# Side-chain replacements in an antibody Fv against an archaeal DUF424 protein

The binder covers a surface of an archaeal DUF424 domain-containing protein built mostly from strands, with adjoining loops and a short helical stretch. Structures and changes in binding are all computed, and none is confirmed by experiment.

Target sequence: MSWFFIKLHTSPNGVVLAVCDAELLGKTIEAEDGLKLEVSEKFYGGEKVDEEELIRLLSEASFSNLLGEKAVKIAIDNGFAHPNSVISFGGVPHLIIMHL

Starting Fv: VH: EVQLQQSGAELVRPGASVKLSCTASGFSITDAPIHWVKQRPEQGLEWIGRIVPSSGYTRYAPKFQDKATITADTSSNTAYLQLSSLTSEDTAVYYCTRFGNGPQGELDYWGQGTTLTVSS VL: DIQMTQTTSSLSASLGDRVTISCRASQDILLALNWYQQKPDGTVKLLIYYAFILDSGVPSRFSGSGSGTDYSLTISNLEQEDIATYFCQQGRSSRITFGGGTKLEIK

Structure prediction before any mutation:
């Protein structure tokens, strides 16, 4: 069973859903040039949810920011984004979705 | 409280070198890259480069590749910007700032700035 | 490098007004857009990150909007302390770049 942390960030222009694989929260990802990216609780640290709830949240969000192999795979497999939209931070998949 | 304290104003002659300092408190510079930004009078902000203090790795904007050297001393929690072969074009305020470690590349805390004047 | 453009270099408004400052990127920056406030004394502070999210302690009269290449900063109910120059910055690339700034004055 895969778990994810999610956080909703509200603004006048919509809701940003931040998602990371649960095992990533609080960890530091190091890029090839030595740049360190923190999987911060400020941005990703909210509720812990399973795959079914993640899919529901993705269907309702205005924008989504997903970090991690499992979260990104779920979004691709359920048709929320094209695989060509995925980028990498230090080998970790990262995906931003504008849910039009 | 996170703070970046910069060294005092410098008045230097053309052709000289100068080394500006930026001392962190409230966090260890091994936890976040330190960036340097230039602002000439009545002009915008111009990124110089950054250092990852834990590894010593640096990256520079092309314009500053041969002008600037960024270093860090983790034992004193201080980053440095050295500028060489100074000209009047180097007269500016120089800021150090901390990378917030987010995927959006935000600079979450800024030093107070150091004024550098290069005059003959 | 990704070029950031703020076409309005200065802007005058009255206390209590709603003010919008625009910023455009030369390519899609995927919401990696941050806003900074520089006070007249030179003090620089982060206001908004990830296009929408207010940094801690930033008043709710500030808001961000936009996507793709076009972004905006809005200040509602303008106050005297909002006299400053506002800069956008992209963090999409490891070579970050800033907009030219928009100086806000109270008339």
């Amino acid at each position: 069973m895969s778990w994810f942390f999610i956080k909703l960030h509200t603004s006048p222009n919509g809701v940003v859903l931040a998602v990371c694989d649960a095992e990533l929260l609080g960890k530091t990802i190091e890029a090839e040039d030595g740049l360190k990216l923190e999987v911060s609780e400020k941005f990703y640290g909210g509720e812990k949810v399973d795959e079914e709830e993640l899919i529901r949240l993705l269907s309702e969000a205005s924008f989504s920011n997903l970090l991690g192999e499992k979260a990104v795979k779920i979004a691709i497999d359920n048709g929320f984004a094209h695989p060509n939209s995925v980028i990498s931070f230090g080998g970790v998949p990262h995906l931003i979705i504008m849910h039009l | 409280e996170v703070q970046l304290q910069q060294s005092g104003a410098e008045l230097v002659r053309p052709g000289a070198s100068v080394k500006l300092s930026c001392t962190a408190s409230g966090f260890s510079i091994t936890d976040a890259p330190i960036h340097w930004v230039k602002q000439r009078p009545e002009q915008g902000l111009e990124w110089i480069g950054r250092i990852v203090p834990s590894s010593g790795y640096t990256r520079y904007a092309p314009k500053f590749q041969d002008k600037a050297t960024i270093t860090a001393d983790t034992s004193s929690n201080t980053a440095y910007l050295q500028l060489s072969s100074l000209t009047s074009e180097d007269t500016a305020v120089y800021y150090c700032t901390r990378f917030g470690n987010g995927p959006q590349g935000e600079l979450d805390y800024w030093g107070q700035g150091t004024t550098l004047t290069v005059s003959s | 490098d990704i070029q950031m453009t703020q076409t309005t270099s200065s802007l005058s408004a009255s206390l209590g007004d709603r003010v919008t400052i625009s910023c455009r990127a030369s390519q899609d920056i995927l919401l990696a857009l941050n806003w900074y406030q520089q006070k007249p004394d030179g003090t620089v502070k982060l206001l908004i990150y990830y296009a929408f999210i207010l940094d801690s302690g930033v008043p709710s009269r500030f808001s961000g909007s936009g996507s793709g290449t076009d972004y905006s900063l809005t200040i509602s109910n303008l106050e005297q302390e909002d006299i400053a120059t506002y800069f956008c910055q992209q963090g999409r690339s490891s070579r970050i770049t800033f907009g030219g700034g928009t100086k806000l004055e109270i008339k």

Binder residues carry H: (heavy chain) or L: (light chain), and target residues have no prefix. Numbering is sequential along each chain. Initially, the heavy chain lies along D33 to E38 and reaches F89, while the light chain covers V16, K42, F43, F63 and their neighbours. Each design is compared with the best so far, called the working design.

## 1. H:N101G and L:D55E

H:N101G removes a CDR-H3 side chain that rests against E38, where the two backbones also hydrogen-bond. L:D55E lengthens the CDR-L2 acid paired with K42.

Predicted engagement of the target wanes, and neither replacement is kept. The variant has no reliable pose, so its contacts cannot explain the decline.

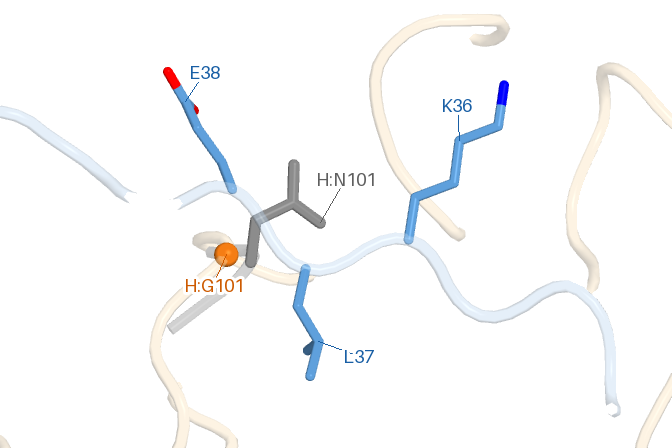
H:N101G near K36, L37 and E38, laid onto the earlier pose, with the old side chain gray, the new one orange and target residues blue. Each close-up shows one of several predicted models, with close polar atoms joined by dashes; a bond that most other predictions lack is treated as absent in the text.

## 2. H:S28T, H:N101G and H:Q104K

H:N101G, beside E38, is now combined with H:S28T and H:Q104K, at positions lacking steady target contact.

These replacements are predicted to make the Fv bind worse, and the working design stands. The pose is again uncertain. Glycine may loosen the loop, but its effect is not isolated.

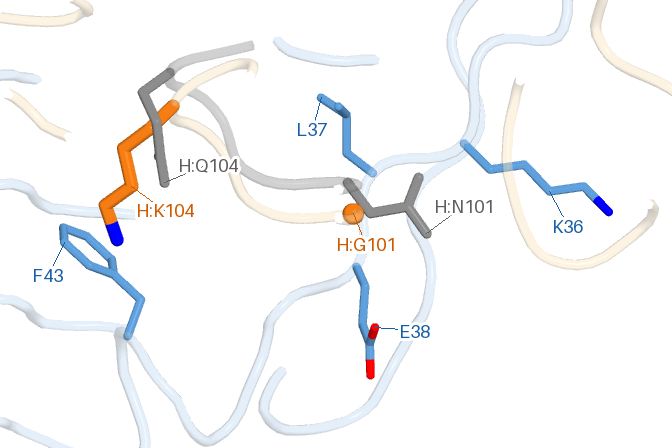
H:N101G and H:Q104K near K36, L37, E38 and F43, laid onto the earlier pose.

## 3. L:L31F and L:D55G

L:L31F enlarges a CDR-L1 leucine lying against F63. L:D55G removes the acid that forms a salt bridge with K42.

Computed binding gets worse, and both are dropped. No dependable pose emerges, although glycine cannot pair with K42 and phenylalanine might crowd F63.

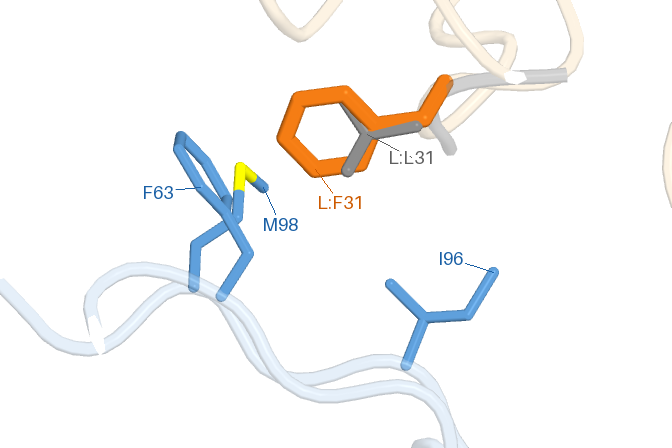
L:L31F near F63, I96 and M98, laid onto the earlier pose.

## 4. H:Y57N, H:N101G and H:G102F

H:Y57N replaces a CDR-H2 ring resting on D33, and H:N101G removes the side chain against E38. H:G102F adds a ring where glycine only grazes L37.

Predicted engagement intensifies greatly, and this becomes the working design. The pose shifts, and H:F102 settles among L37, L67, F89 and H94, with backbone hydrogen bonds to E38 and S40. H:P103 gains Y44, H:N57 and H:G101 make only light contact, and some packing on G34, L35 and F63 is lost. Burying a ring in this largely hydrophobic pocket is the likeliest source of the gain, although three residues change together.

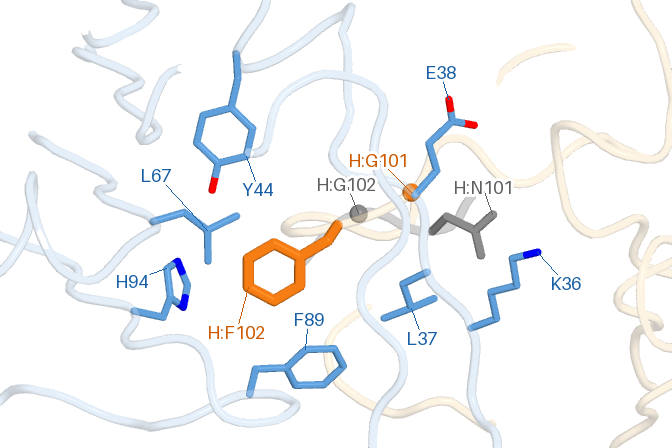
H:G102F and H:N101G with K36, L37, E38, Y44, L67, F89 and H94.

## 5. L:F52L and L:D55E

L:F52L shrinks a CDR-L2 side chain touching F63, and L:D55E extends the partner of K42.

The pair is expected to make the Fv bind better, and both are carried forward. Leucine still meets F63, and glutamate retains the salt bridge. The contacts are essentially unchanged and do not explain the improvement.

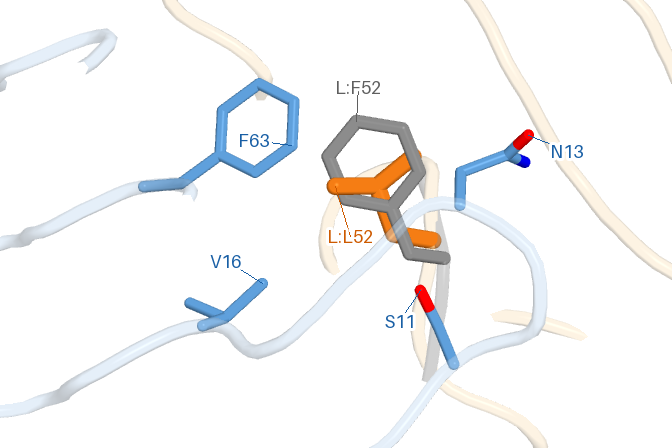
L:F52L with S11, N13, V16 and F63.

## 6. H:F99S and H:E106D

H:F99S removes a ring lying on L37. H:E106D shortens an acid that only brushes K42.

Modelled binding improves, and both replacements enter the working design. H:S99 has no steady contact, while H:D106 forms a salt bridge with K42. The shorter acid may position its charge better, and the lost ring may be dispensable because H:F102 also covers L37.

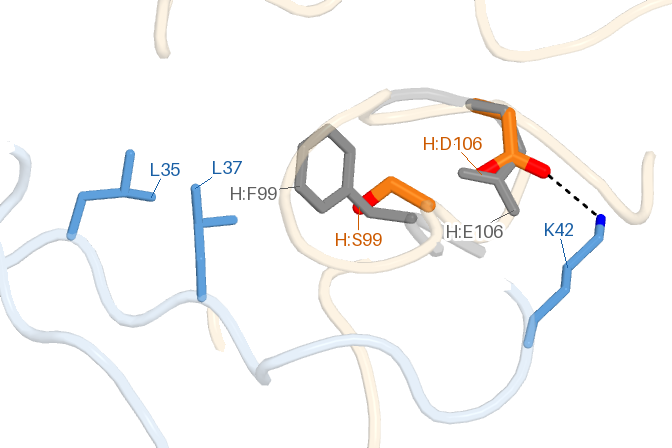
H:E106D and H:F99S with L35, L37 and K42.

## 7. H:F102P, L:L52S and L:I53V

H:F102P replaces the ring in the pocket. L:L52S makes a leucine against V16 and F63 polar, and L:I53V trims an isoleucine against H9 and F43.

Predicted engagement falls steeply, and none is kept. Proline touches Y44, L67 and F89 but loses L37 and H94, and it lacks the amide hydrogen to donate to the E38 backbone. L:S52 trades its packing for a hydrogen bond to S11, and L:V53 loses F43. Reduced hydrophobic burial on both chains probably outweighs the scattered new contacts.

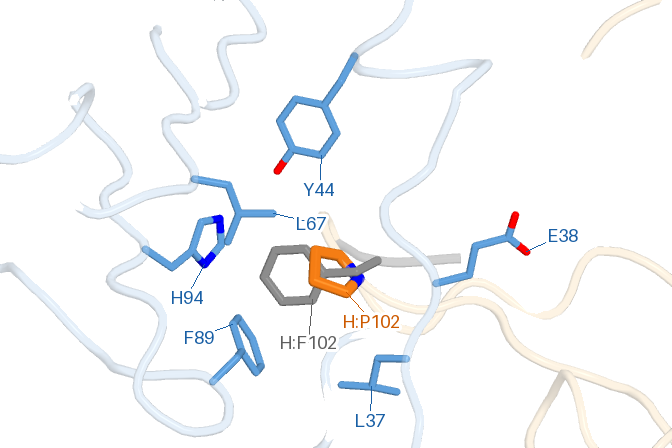
H:F102P with L37, E38, Y44, L67, F89 and H94.

## 8. H:F102L and L:L52F

H:F102L puts an aliphatic side chain in place of the pocket ring. L:L52F restores phenylalanine where leucine touches V16 and F63.

The replacements are predicted to weaken binding and are discarded. H:L102 contacts L37, E38, V39 and F89 but loses L67, H94 and the backbone bond to S40. L:F52 keeps the same partners as leucine, so poorer filling of the pocket is the more visible explanation.

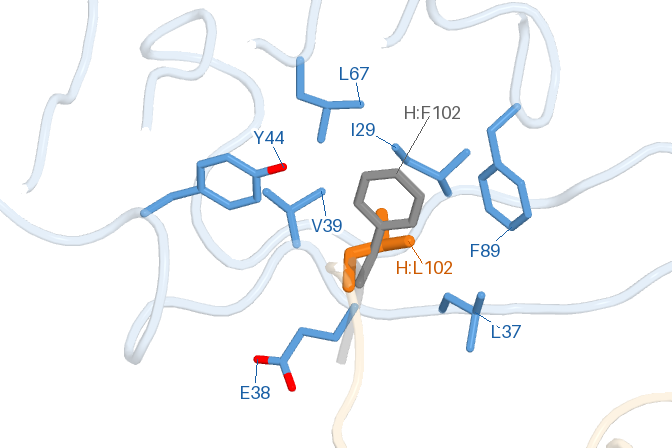
H:F102L with I29, L37, E38, V39, Y44, L67 and F89.

## 9. H:G101T, H:P103K, L:L31Y and L:Y50F

H:G101T adds a branched side chain near E38 and S40, and H:P103K replaces a proline against F43 and Y44. L:L31Y enlarges a residue grazing F63 and I96. L:Y50F removes the hydroxyl from a ring that lies on V16, F43 and N65 and hydrogen-bonds to N65.

Computed binding gets much worse, and the working design is unchanged. Without a trustworthy pose, the loss cannot be assigned to any one replacement.

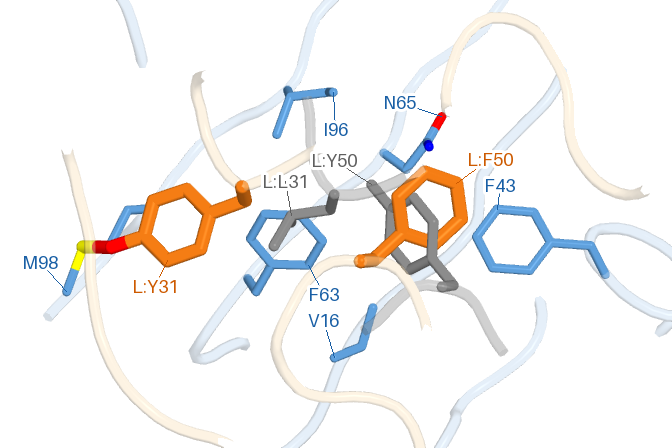
L:Y50F and L:L31Y with V16, F43, F63, N65, I96 and M98.

## 10. H:F102H and H:D106Y

H:F102H makes the ring in the pocket more polar. H:D106Y replaces the acid paired with K42.

Predicted engagement drops sharply, and both are set aside. In a shifted pose, H:H102 leaves the pocket to lie on F43 and hydrogen-bond to N65, while H:Y106 merely brushes K42. Histidine is probably too polar for the pocket, and new heavy-chain contacts with D33 and L35 do not appear to compensate.

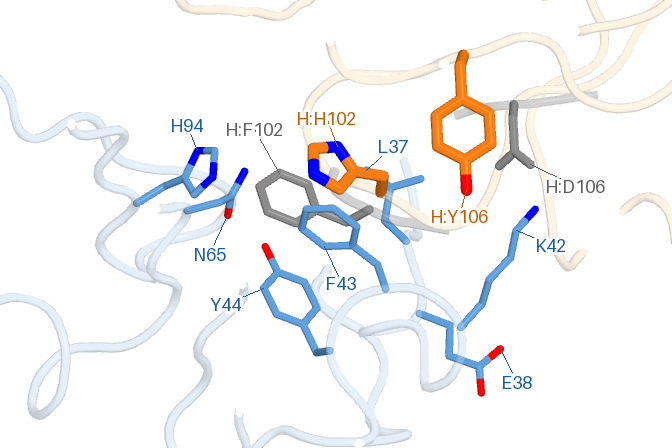
H:F102H and H:D106Y with L37, E38, K42, F43, Y44, N65 and H94.

## 11. H:Q104E and L:I53N

H:Q104E charges a residue lightly touching S40, K42 and F43. L:I53N puts an amide in place of the isoleucine against H9 and F43.

Together they are expected to make the Fv bind far worse, and neither is retained. H:E104 hydrogen-bonds to S40, but L:N53 loses F43 and L:Y50 loses V16. Disruption of this hydrophobic patch is a plausible cause, though the added charge may contribute.

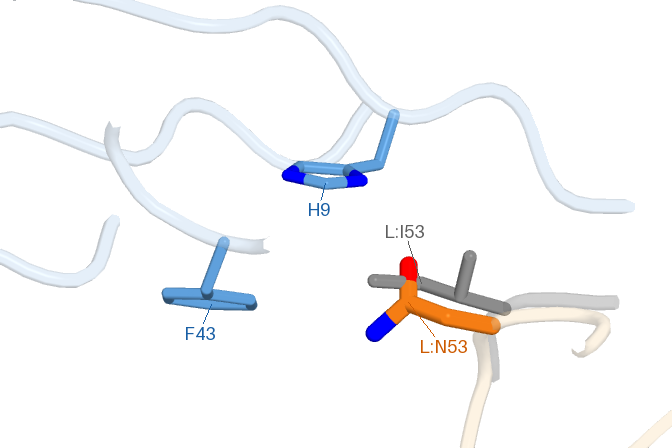
L:I53N with H9 and F43.

## 12. H:F102V, L:Y49Q and L:L52S

H:F102V shrinks the pocket residue, L:Y49Q replaces a framework ring lying along K42, and L:L52S replaces the leucine against V16 and F63.

Modelled binding gets much worse, and all three are dropped. Valine preserves the backbone bonds and touches L37 and F89, but no longer reaches L67 or H94. L:Q49 and L:S52 make only glancing contacts. Backbone pairing apparently cannot make up for so much lost packing.

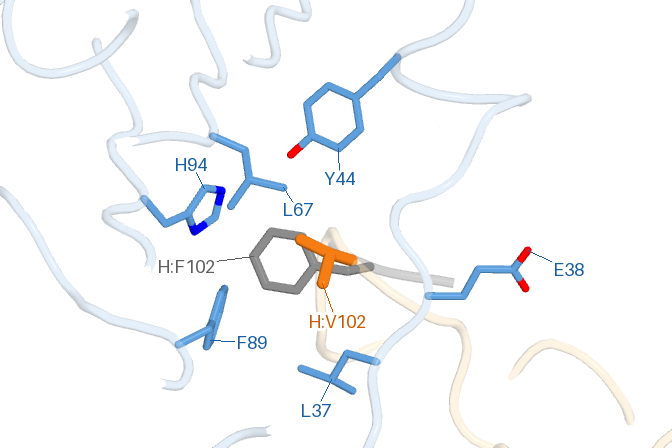
H:F102V with L37, E38, Y44, L67, F89 and H94.

## 13. H:S28T, H:P33A, H:Q104K and L:Y50F

H:S28T and H:P33A alter CDR-H1 residues without steady contact. H:Q104K replaces the glutamine brushing S40, K42 and F43. L:Y50F changes the tyrosine that lies on V16 and F43 and hydrogen-bonds to N65.

Predicted engagement intensifies, and all four join the working design. H:K104 lies across L35, L37 and F89, probably using its aliphatic stem, and L:F50 contacts V16, N65 and I96. H:A33 grazes L35, while H:T28 remains without contact. CDR-H2 gains contacts with D33 and L35, including a salt bridge from H:R50 to D33. These gains seem to outweigh losses that include the N65 hydrogen bond and the H:D106 salt bridge.

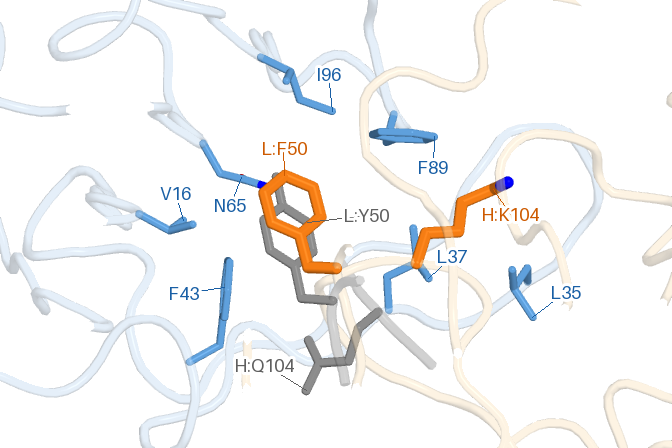
L:Y50F and H:Q104K with V16, L35, L37, F43, N65, F89 and I96.

## 14. H:G101T and L:L31Y

H:G101T replaces the glycine grazing L37 and E38, and L:L31Y enlarges the leucine on F63.

The pair is predicted to make the Fv bind far worse and is not kept. H:T101 meets S40, and L:Y31 touches F63 and M98. These added contacts do not explain the decline, although a branched residue might strain CDR-H3 or a ring might fit poorly beside F63.

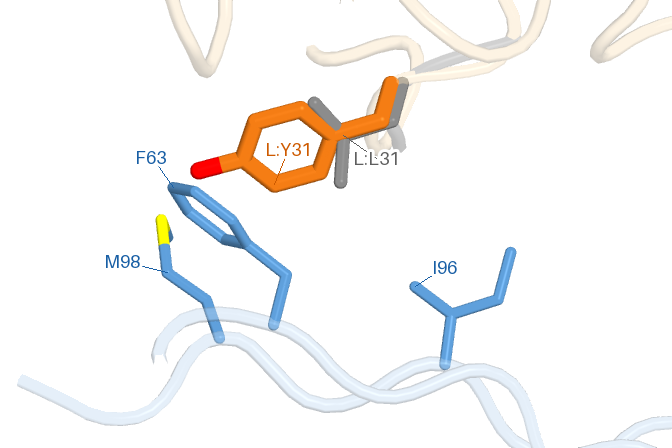
L:L31Y with F63, I96 and M98.

## 15. H:G101H and L:A32N

H:G101H places an imidazole where glycine grazes L37 and E38. L:A32N changes a CDR-L1 alanine without steady contact.

Computed binding gets better, and both are carried forward. H:H101 rests on E38 and S40 and hydrogen-bonds to E38, while L:N32 just reaches I96. L:L52 gains N13 and G14, and H:K104 loses F89. A hydrogen-bonding ring suits this polar spot and probably contributes more than the asparagine.

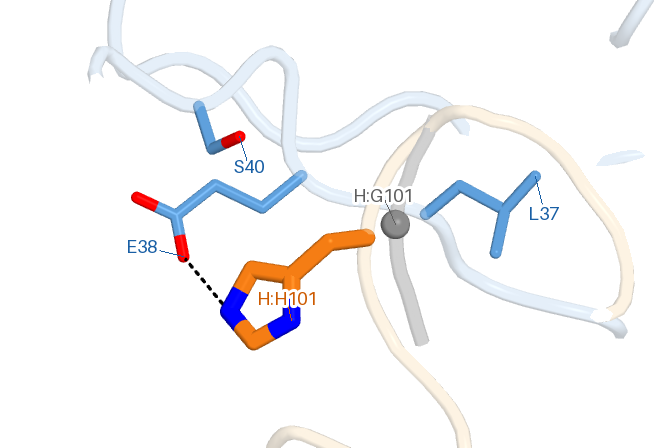
H:G101H with L37, E38 and S40.

## 16. H:S99I, H:G100R and H:F102W

H:S99I enlarges a serine without steady contact, and H:G100R replaces a glycine whose backbone pairs with E38. H:F102W expands the pocket ring, which now also touches I29, V39 and Y44.

Predicted engagement wanes, and the working design stands. H:I99 grazes L37, and H:R100 adds a salt bridge to E38. Tryptophan stays in the pocket but loses I29 and V39, and L:L52 loses N13 and G14. Three larger side chains may prevent the loop from seating as closely.

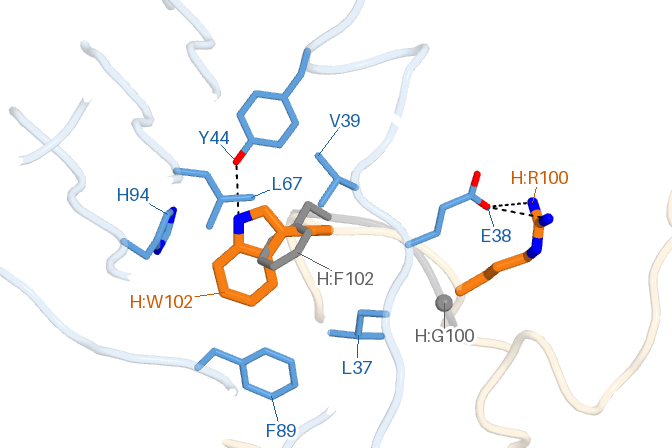
H:F102W and H:G100R with L37, E38, V39, Y44, L67, F89 and H94.

## 17. H:H101S and L:F50Y

H:H101S shortens the residue that hydrogen-bonds to E38 and touches S40. L:F50Y restores the hydroxyl on the ring against V16, N65 and I96.

These replacements are expected to make the Fv bind worse, and both are dropped. Serine still touches E38 but loses the hydrogen bond and S40. Tyrosine regains F43 and the N65 bond while giving up I96, and L:L52 loses N13 and G14. The restored bond apparently does not repay these losses.

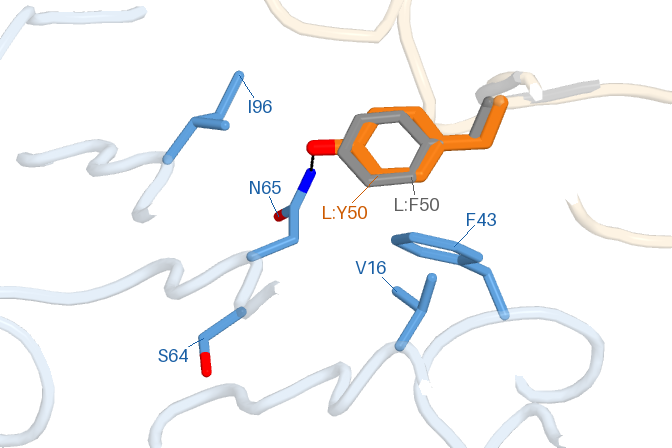
L:F50Y with V16, F43, S64, N65 and I96.

## 18. H:R50T and L:I53N

H:R50T removes the arginine paired with D33. L:I53N replaces the isoleucine against H9, V16 and F43.

Modelled binding gets much worse, and neither is kept. H:T50 has no steady contact, and L:N53 retains only H9. Losing a salt bridge and hydrophobic packing together probably explains the drop, despite a few new contacts elsewhere.

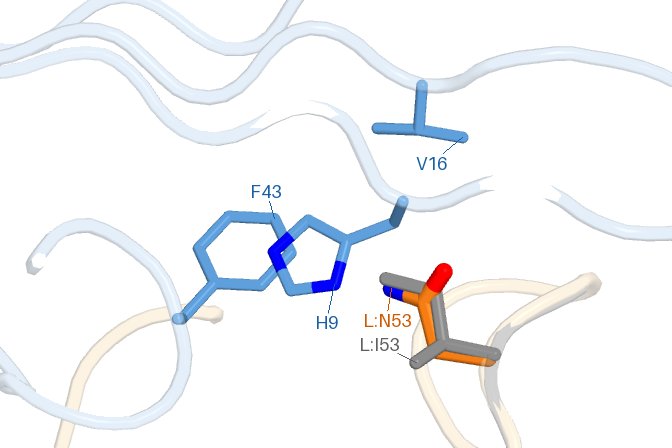
L:I53N with H9, V16 and F43.

## The final design

Design 15 is the best overall, with a confidently modelled interface and predicted binding far better than the start. It carries H:S28T, H:P33A, H:Y57N, H:F99S, H:N101H, H:G102F, H:Q104K, H:E106D, L:A32N, L:Y50F, L:F52L and L:D55E.

Final Fv: VH: EVQLQQSGAELVRPGASVKLSCTASGFTITDAAIHWVKQRPEQGLEWIGRIVPSSGNTRYAPKFQDKATITADTSSNTAYLQLSSLTSEDTAVYYCTRSGHFPKGDLDYWGQGTTLTVSS VL: DIQMTQTTSSLSASLGDRVTISCRASQDILLNLNWYQQKPDGTVKLLIYFALILESGVPSRFSGSGSGTDYSLTISNLEQEDIATYFCQQGRSSRITFGGGTKLEIK

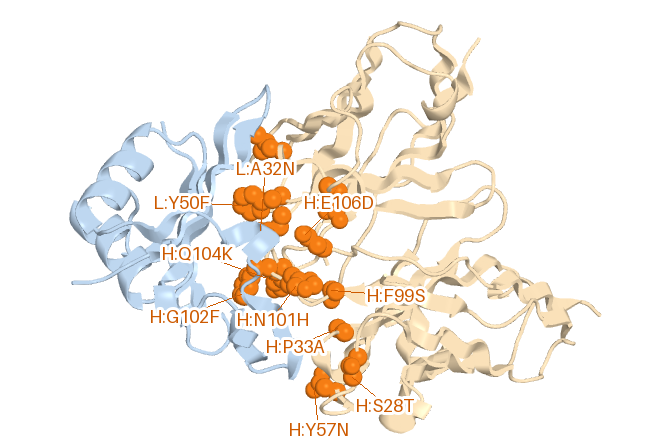
The whole final complex, with the target pale blue, the binder pale orange and side chains that differ from the start as orange spheres.

## What the predictions favor

Every design changes several residues, so preferences at single positions are inferences. The clearest is for phenylalanine at H:102, filling the pocket lined by I29, L37, V39, Y44, L67, F89 and H94. Designs that exchange it for proline, leucine, histidine, valine or tryptophan all fare worse. Around it, the predictions favor backbone pairing with E38, glycine at H:100, a hydrogen-bonding histidine at H:101 and a lysine at H:104 lying across L37.

On the light chain, they favor hydrophobic cover for the patch around V16, F43, F63 and I96, supplied by L:L31, L:F50, L:L52 and L:I53. At the edges, the favored design pairs H:R50 with D33 and L:E55 with K42, with L:Y49 lying along the same lysine.

The predictions argue against small or polar residues at L:52 and L:53, aromatic residues at L:31, threonine at H:101 and removal of either charged partner. In these models, an extra hydrogen bond or salt bridge seldom makes up for lost hydrophobic packing.